# Designing a minibinder against CtsR

One arginine stands out on the target, the Bacillota transcriptional regulator CtsR: it meets both acidic and hydrophobic side chains of the starting 85-residue minibinder.

Target sequence: MASLADFIEGHIKLLFDTVDSACSEPAHCGPIELQRRELAERFRCAPSQITYVLATRFTPARGYLVESRRGGGGHIRIWRLRADLDLDLLEAVEARLGAGVDPTTARELVARLVDSGLIRRHDAEAALAAVLDDDQLGGAVGELVRSRSLRAVIRFLLLQGRVDGRRS

Starting binder: PPDSPLSAFKAFLSDYITFLRDGLKYVLEVNLNPDSTEDDQEVALSSLPDDMTLEEILSILSPEEREKFMKVVRRRPFVREFFGV

This is the structural model for those sequences.
């Protein structure tokens, strides 16, 4: 017998099928974006059940990454991982970012990704320009925002890569 | 072409940076304000990524602010639940 979690999981997966068929370029497909409240209303369940499904059914081991925030109207972004994504590399990059990263370390990390052929130089330059904008916040807050933003950027770029798994 | 991954990347990045910055500012303004209610604090924390850790929040606070924030953590069950402490 299918559980409520099975129905929620199936609905979310169907959204990916719709996005994939509507998008002519896989690299242009952004994450699917949802509101926790709307899902909870659709399935007539508590928002915590949505959180449970995301935590157990949409994991990196199952081919997904989830960025979400709590609250009744919480925003959810779900990326589908490519089959050839190196999860150990992703983990290593995120460990290097830690709870905060200075501009020098940020540039070094991104440069290594470019030199390794994992992201394109043009994308890396755009990412660094946005992430290193010191006019936004300085000090420890700036380092935290930078670290989390760069993590999101790297996830996005690696997940939006080509079907052949390597960028030229 | 110029509107390939770069275009989606720029829009996504701009949105994410704004979301995170505004969420962090809101958390700091509300949770360090002695007049804030538990409901205000719940709304503010709900604006952060679900995996935001206590250590990350503490890392951006002065020692005085850390002490004040930890008093909030100890007194409020929702704040403890959010951070898993």
């Amino acid at each position: 017998m299918a559980s409520l979690a099975d129905f929620i999981e199936g609905h979310i997966k169907l959204l990916f099928d719709t996005v994939d068929s509507a998008c002519s370029e896989p690299a242009h497909c952004g994450p699917i974006e949802l509101q926790r409240r709307e899902l909870a209303e659709r399935f007539r369940c508590a928002p915590s059940q949505i959180t449970y499904v995301l935590a157990t059914r949409f994991t990196p081991a199952r081919g997904y990454l989830v960025e979400s925030r709590r609250g009744g109207g919480g925003h959810i972004r779900i990326w589908r991982l490519r089959a050839d994504l190196d999860l150990d590399l992703l983990e290593a990059v995120e460990a290097r970012l830690g709870a905060g990263v200075d501009p020098t370390t940020a540039r070094e990390l991104v440069a290594r990704l470019v030199d390794s052929g994992l992201i394109r130089r043009h994308d890396a330059e755009a990412a660094l320009a946005a992430v290193l904008d010191d006019d936004q916040l300085g000090g420890a807050v700036g380092e935290l925002v930078r670290s989390r933003s760069l993590r999101a950027v790297i996830r996005f770029l690696l997940l939006q890569g080509r079907v052949d798994g390597r960028r030229s | 072409p110029p509107d390939s991954p770069l275009s989606a990347f720029k829009a996504f990045l701009s949105d994410y940076i704004t979301f995170l910055r505004d969420g962090l500012k809101y958390v700091l303004e509300v949770n360090l304000n002695p007049d804030s209610t538990e409901d205000d604090q719940e709304v503010a924390l709900s604006s952060l990524p679900d995996d935001m850790t206590l250590e990350e929040i503490l890392s951006i606070l002065s020692p005085e602010e850390r002490e004040k924030f930890m008093k909030v953590v100890r007194r409020r069950p929702f704040v403890r639940e959010f951070f898993g402490v």

All structures and outcomes here are predictions, with no binding measurements behind them. Each variant alters the running best, initially the starting binder.

## Variant 1

Problem. Binder Glu56 forms a salt bridge with that arginine, Arg148, and Ile60 touches target Val141 and Leu144. What follows from changing glutamate 56 to phenylalanine and isoleucine 60 to methionine?

Solution. The variant ranks far worse and is dropped. It has no reliable pose, possibly because phenylalanine cannot replace the salt bridge.

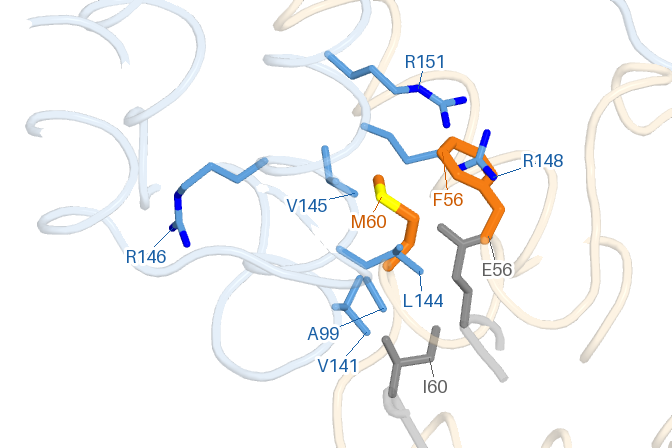
Glutamate 56 to phenylalanine and isoleucine 60 to methionine are overlaid on the earlier pose, with old side chains gray, new ones orange and target residues, including Leu144 and Arg148, blue. Throughout, dashed lines are the polar contacts of just the one model drawn; the text goes by what most predictions agree on, which may be fewer bonds.

## Variant 2

Problem. Binder Ala8 touches target Phe156, Ile17 touches Ala130 and Ser149, and Phe82 touches Arg70. What about alanine 8 to proline, isoleucine 17 to leucine and phenylalanine 82 to leucine?

Solution. This is a poorer predicted binder, so the start stays. Its placement is uncertain; proline, lacking an amide hydrogen, may disturb the first helix.

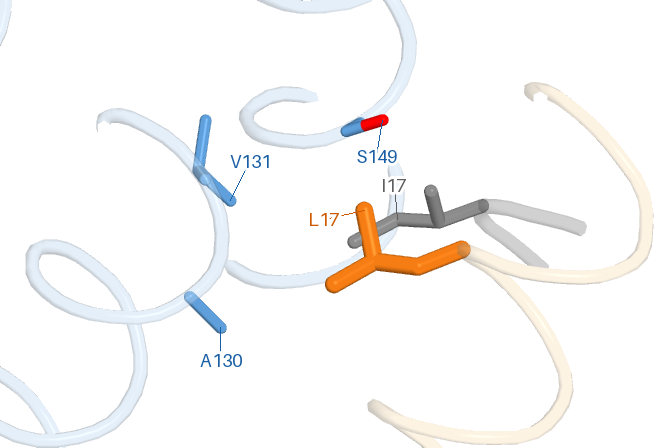
Isoleucine 17 to leucine appears beside target Ala130, Val131 and Ser149.

## Variant 3

Problem. Binder Tyr16 rests against target Glu67, Arg148, Ser149 and Ala152, Phe19 against Arg69, and Arg21 against Leu137; Pro49 grazes the target. How do tyrosine 16 to glutamine, phenylalanine 19 to tryptophan, arginine 21 to asparagine and proline 49 to leucine fare?

Solution. They are expected to hurt greatly and are discarded. No dependable complex emerges, perhaps because the tyrosine's broad packing is lost.

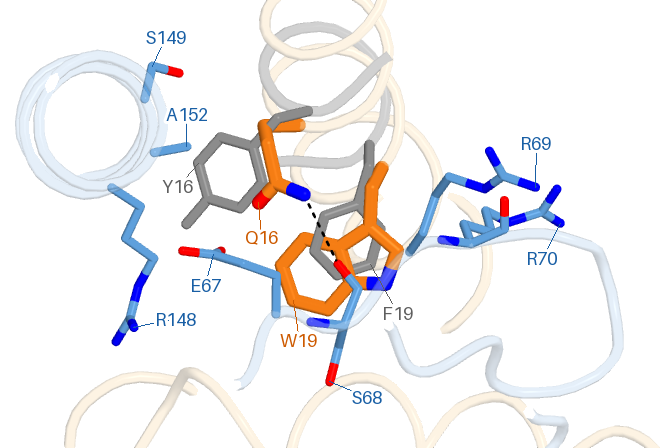
Tyrosine 16 to glutamine and phenylalanine 19 to tryptophan appear with target Arg69, Arg148 and Ala152.

## Variant 4

Problem. Binder Phe12 lies against target Trp79, Ala152 and Phe156. What if phenylalanine 12 to leucine joins tyrosine 16 to lysine, proline 49 to threonine and phenylalanine 82 to methionine?

Solution. The predicted effect is strongly negative, and the start remains. The pose is unresolved, but removing three aromatic rings plausibly thins the interface.

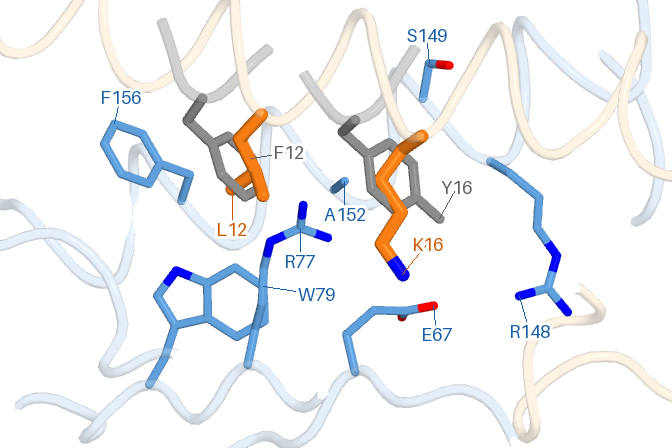
Phenylalanine 12 to leucine and tyrosine 16 to lysine are overlaid on the earlier pose near target Trp79, Ala152 and Phe156.

## Variant 5

Problem. Binder Phe9 nestles among target Ala126, Ala127, Val153, Phe156 and Leu157, while Leu20 meets Val145 and Arg148. What do alanine 8 to methionine, phenylalanine 9 to lysine and leucine 20 to arginine do?

Solution. They give a much poorer predicted binder, which is set aside. No pose is trustworthy; putting positive charges against nonpolar surface is a likely cost.

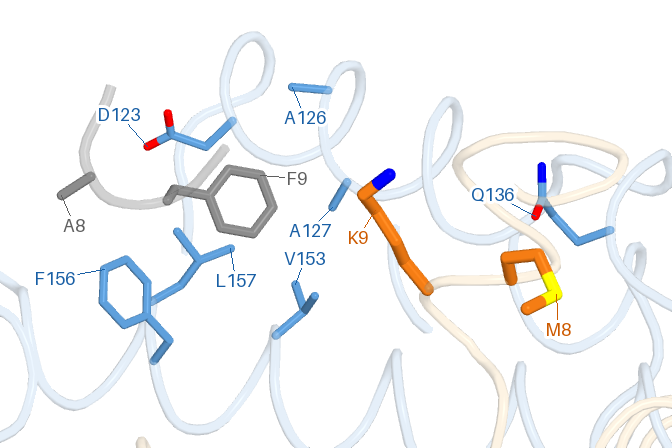
Phenylalanine 9 to lysine and alanine 8 to methionine are overlaid on the earlier pose near target Val153, Phe156 and Leu157.

## Variant 6

Problem. Binder Asp3 and Pro5 brush target His28, and Leu13 contacts Ala130, Val131 and Val153. How do aspartate 3 to serine, proline 5 to alanine, phenylalanine 9 to histidine and leucine 13 to lysine rank?

Solution. Together they rank far worse and are not kept. The binder cannot be placed reliably; histidine and lysine may suit this hydrophobic patch poorly.

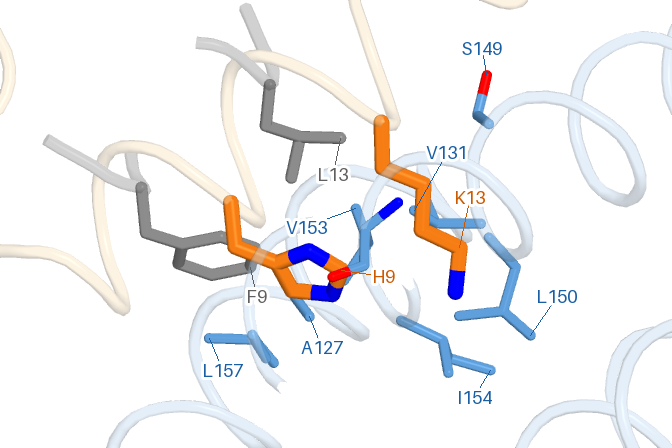
Phenylalanine 9 to histidine and leucine 13 to lysine are overlaid on the earlier pose near target Ala127, Val131 and Val153.

## Variant 7

Problem. Binder Met52 leans on target Arg148. What happens when methionine 52 to tryptophan accompanies alanine 8 to glycine, phenylalanine 12 to lysine and arginine 21 to isoleucine?

Solution. A large negative effect is predicted, leaving the start in place. The geometry is uncertain, though glycine may loosen the helix while lysine forfeits aromatic packing.

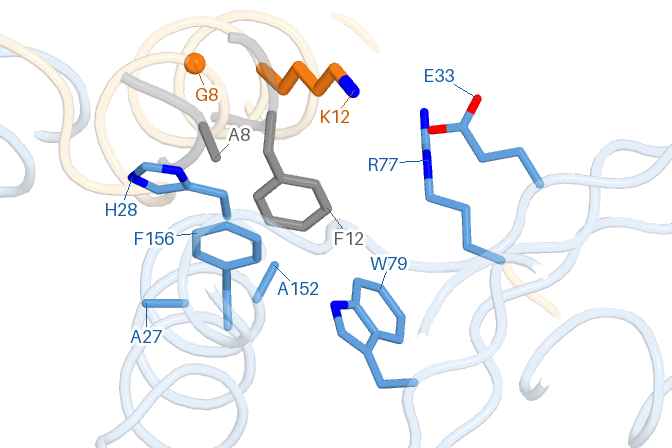
Phenylalanine 12 to lysine and alanine 8 to glycine are overlaid on the earlier pose near target Trp79 and Phe156.

## Variant 8

Problem. Binder Asp50 pairs with target Arg36 and Arg70 and hydrogen-bonds to Ser68; binder Ser4 has no lasting contact. What about serine 4 to proline, aspartate 50 to asparagine, methionine 52 to arginine and isoleucine 60 to tyrosine?

Solution. The set is expected to hurt badly and is dropped. No clear pose results, perhaps because the loop becomes less negative beside several target arginines.

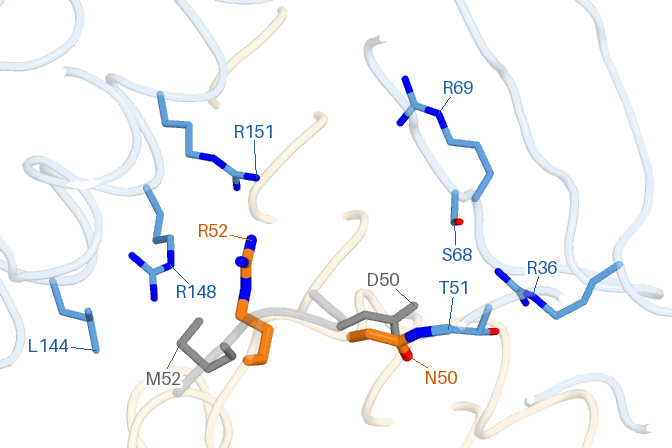
Aspartate 50 to asparagine and methionine 52 to arginine appear with target Arg36, Ser68 and Arg148.

## Variant 9

Problem. Binder Leu6 touches target His122. How does leucine 6 to tryptophan fare alongside phenylalanine 12 to tyrosine and proline 49 to valine?

Solution. This variant ranks far worse, so the start holds. Added bulk or a looser loop could be responsible, but there are no reliable contacts to decide.

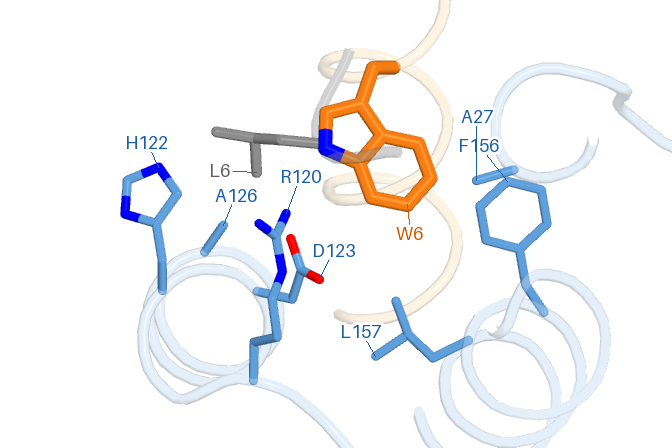
Leucine 6 to tryptophan is overlaid on the earlier pose near target His122 and Ala126.

## Variant 10

Problem. Binder Asp51 forms salt bridges with target Arg148 and Arg151, while Leu48 skims Ser68 through Arg70. What follows from leucine 48 to phenylalanine and aspartate 51 to lysine?

Solution. The result, a far poorer predicted binder, is discarded. Its pose is unsettled, and repulsion between lysine and the arginines is a likely cause.

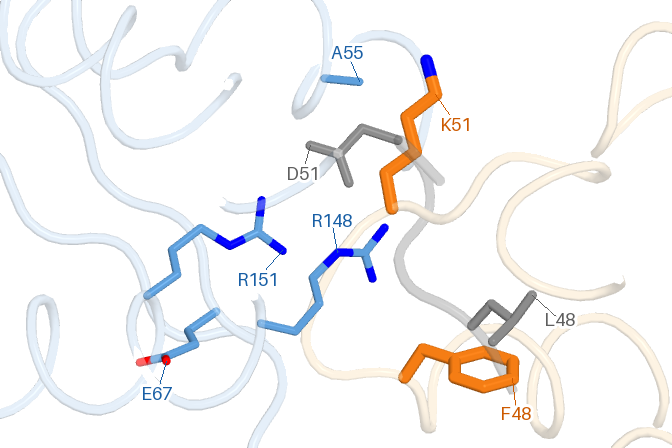
Aspartate 51 to lysine and leucine 48 to phenylalanine appear with target Glu67, Arg148 and Arg151.

## Variant 11

Problem. Binder Phe19 touches target Arg69, and Ser46 shares a backbone hydrogen bond with target Arg70. What do phenylalanine 19 to glutamine and serine 46 to aspartate do?

Solution. The pair ranks better and becomes the running best. Gln19 hydrogen-bonds to target Arg69, while Asp46 touches Arg70 and bonds backbone to backbone with Gly71. Polar side chains may suit this arginine-rich stretch, although binder Asp15 loses its salt bridge to target Arg77.

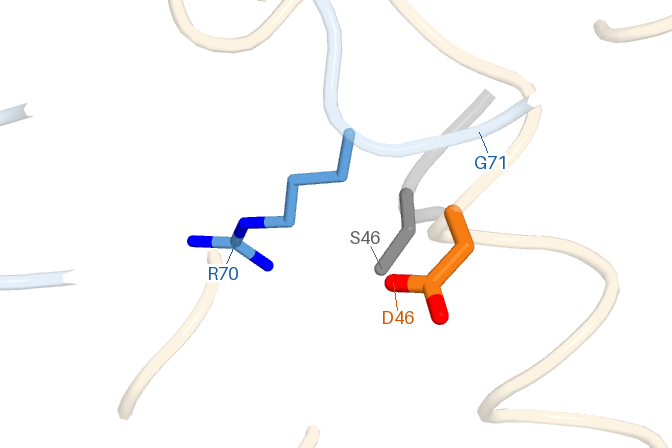
Serine 46 to aspartate appears beside target Arg70 and Gly71.

## Variant 12

Problem. Binder Tyr16 now meets target Arg148, Ser149 and Ala152; binder Ser4 and Asn33 lack steady partners. What about serine 4 to aspartate, tyrosine 16 to glutamine and asparagine 33 to aspartate?

Solution. The predicted effect is strongly negative, so variant 11 stays. Gln16 only grazes target Arg77 and Ala152, and neither aspartate engages. Lost ring packing is the likeliest explanation, though that change is not tested alone.

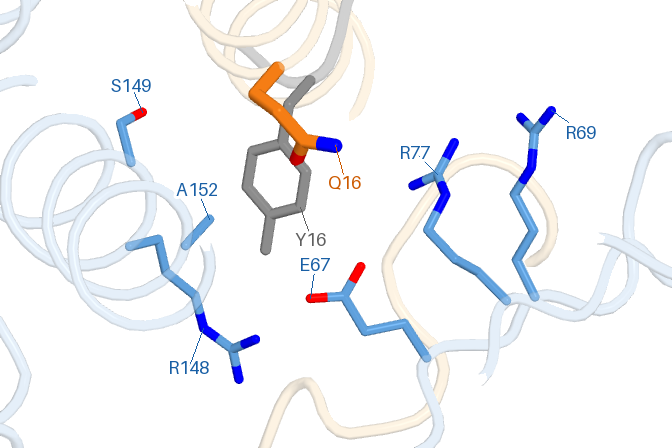
Tyrosine 16 to glutamine appears with target Arg77, Arg148, Ser149 and Ala152.

## Variant 13

Problem. Binder Leu6 brushes target Ala126, Phe9 covers the patch around Val153, Asp46 meets Arg70 and Gly71, and Glu56 pairs with Arg148. How do leucine 6 to phenylalanine, phenylalanine 9 to methionine, aspartate 46 to glycine and glutamate 56 to arginine fare?

Solution. They are expected to hurt severely and are not kept. No convincing pose remains, possibly because Arg56 turns attraction to target Arg148 into repulsion.

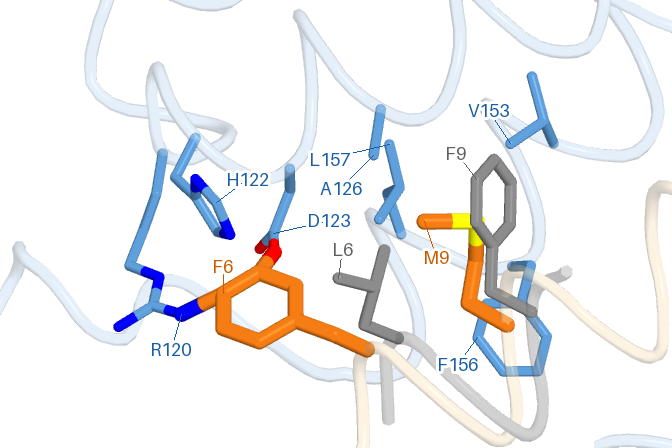
Phenylalanine 9 to methionine and leucine 6 to phenylalanine appear with target His122, Ala126 and Val153.

## Variant 14

Problem. Binder Phe9 contacts target Ala126, Ala127, Val153 and Phe156, Leu13 contacts Ala130 and Val153, and Ile17 contacts Ser149. What follows from phenylalanine 9 to isoleucine, leucine 13 to serine and isoleucine 17 to threonine?

Solution. This is a better predicted binder and the new running best. Ile9 meets target Asp123, Ala127 and Leu157, Thr17 hydrogen-bonds to target Ser149, and Ser13 makes only glancing contact. Smaller side chains may let the helix resettle, since binder Lys10, Phe12 and Arg21 gain contacts, although Tyr16 stops packing against target Arg148.

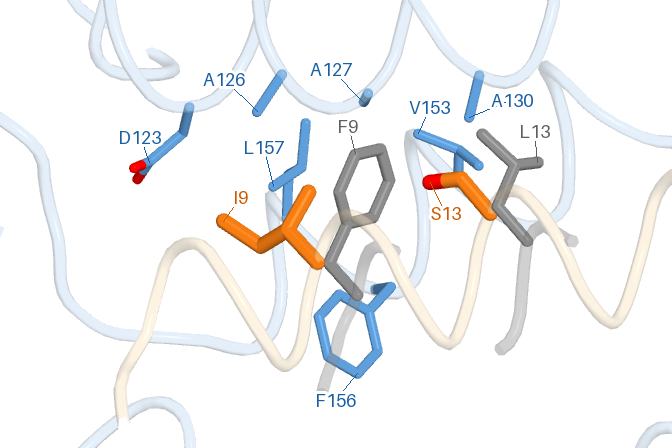
Phenylalanine 9 to isoleucine and leucine 13 to serine appear with target Ala127, Ala130, Val153 and Leu157.

## Variant 15

Problem. Binder Thr17 bonds to target Ser149, Ser13 grazes the patch around Ala130, Leu28 brushes Val141, and Ser4 has no steady partner. What about serine 4 to aspartate, serine 13 to leucine, threonine 17 to isoleucine and leucine 28 to isoleucine?

Solution. The predicted effect is positive, and the changes are kept. The pose shifts: Leu13 meets target Ala130, Val131, Gln136, Leu137 and Ser149, and Ile17 meets Leu137. Binder Asp3 gains a salt bridge to target Arg120, while Asp4 and Ile28 make no lasting contact. Fuller hydrophobic packing probably outweighs the lost hydrogen bond.

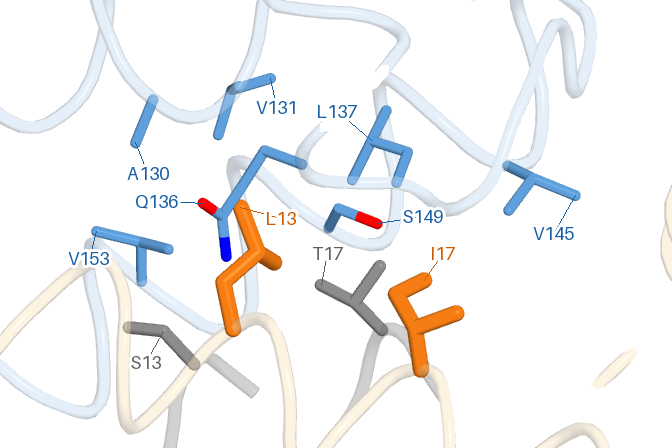
Serine 13 to leucine and threonine 17 to isoleucine appear with target Ala130, Val131, Leu137 and Ser149.

## What this target wants

Variant 15 is the overall best and ranks far better than the start, with a confidently predicted interface. It carries Asp4, Ile9, Gln19, Ile28 and Asp46; positions 13 and 17 are back to their original residues.

Final binder: PPDDPLSAIKAFLSDYITQLRDGLKYVIEVNLNPDSTEDDQEVALDSLPDDMTLEEILSILSPEEREKFMKVVRRRPFVREFFGV

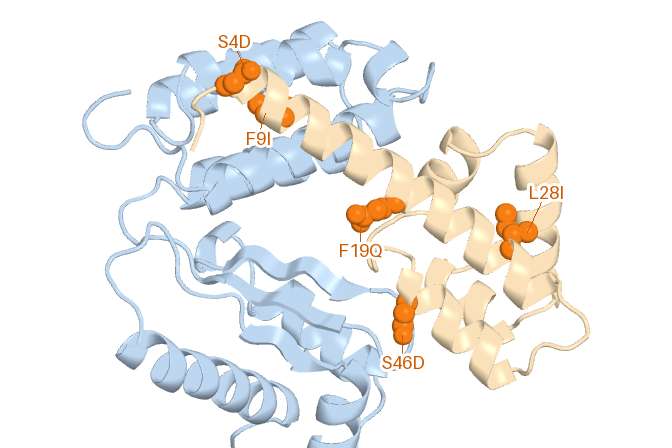
The final complex shows the target in pale blue and the binder in pale orange, with side chains that differ from the start as orange spheres.

Because changes always come in groups, preferences at single positions are inferences. The predictions favor a largely hydrophobic face on the binder's first helix: Ile9 against target Ala127, Val153 and Leu157, Phe12 against Phe156, Tyr16 against Arg148 and Ala152, and Leu13 and Ile17 against Leu137. Position 9 need not be aromatic, and small polar residues are tolerated at 13 and 17 alongside Ile9.

They also favor acids facing the target's arginines: binder Asp50 at Arg36, Asp51 at Arg148 and Arg151, and Glu56 at Arg148. Binder Asp46, favored together with Gln19, adds hydrogen bonds to the target backbone at Gly71 and Gly74. The predictions disfavor combinations that neutralize or reverse those acids, remove the ring of Tyr16, or put lysine on the hydrophobic face.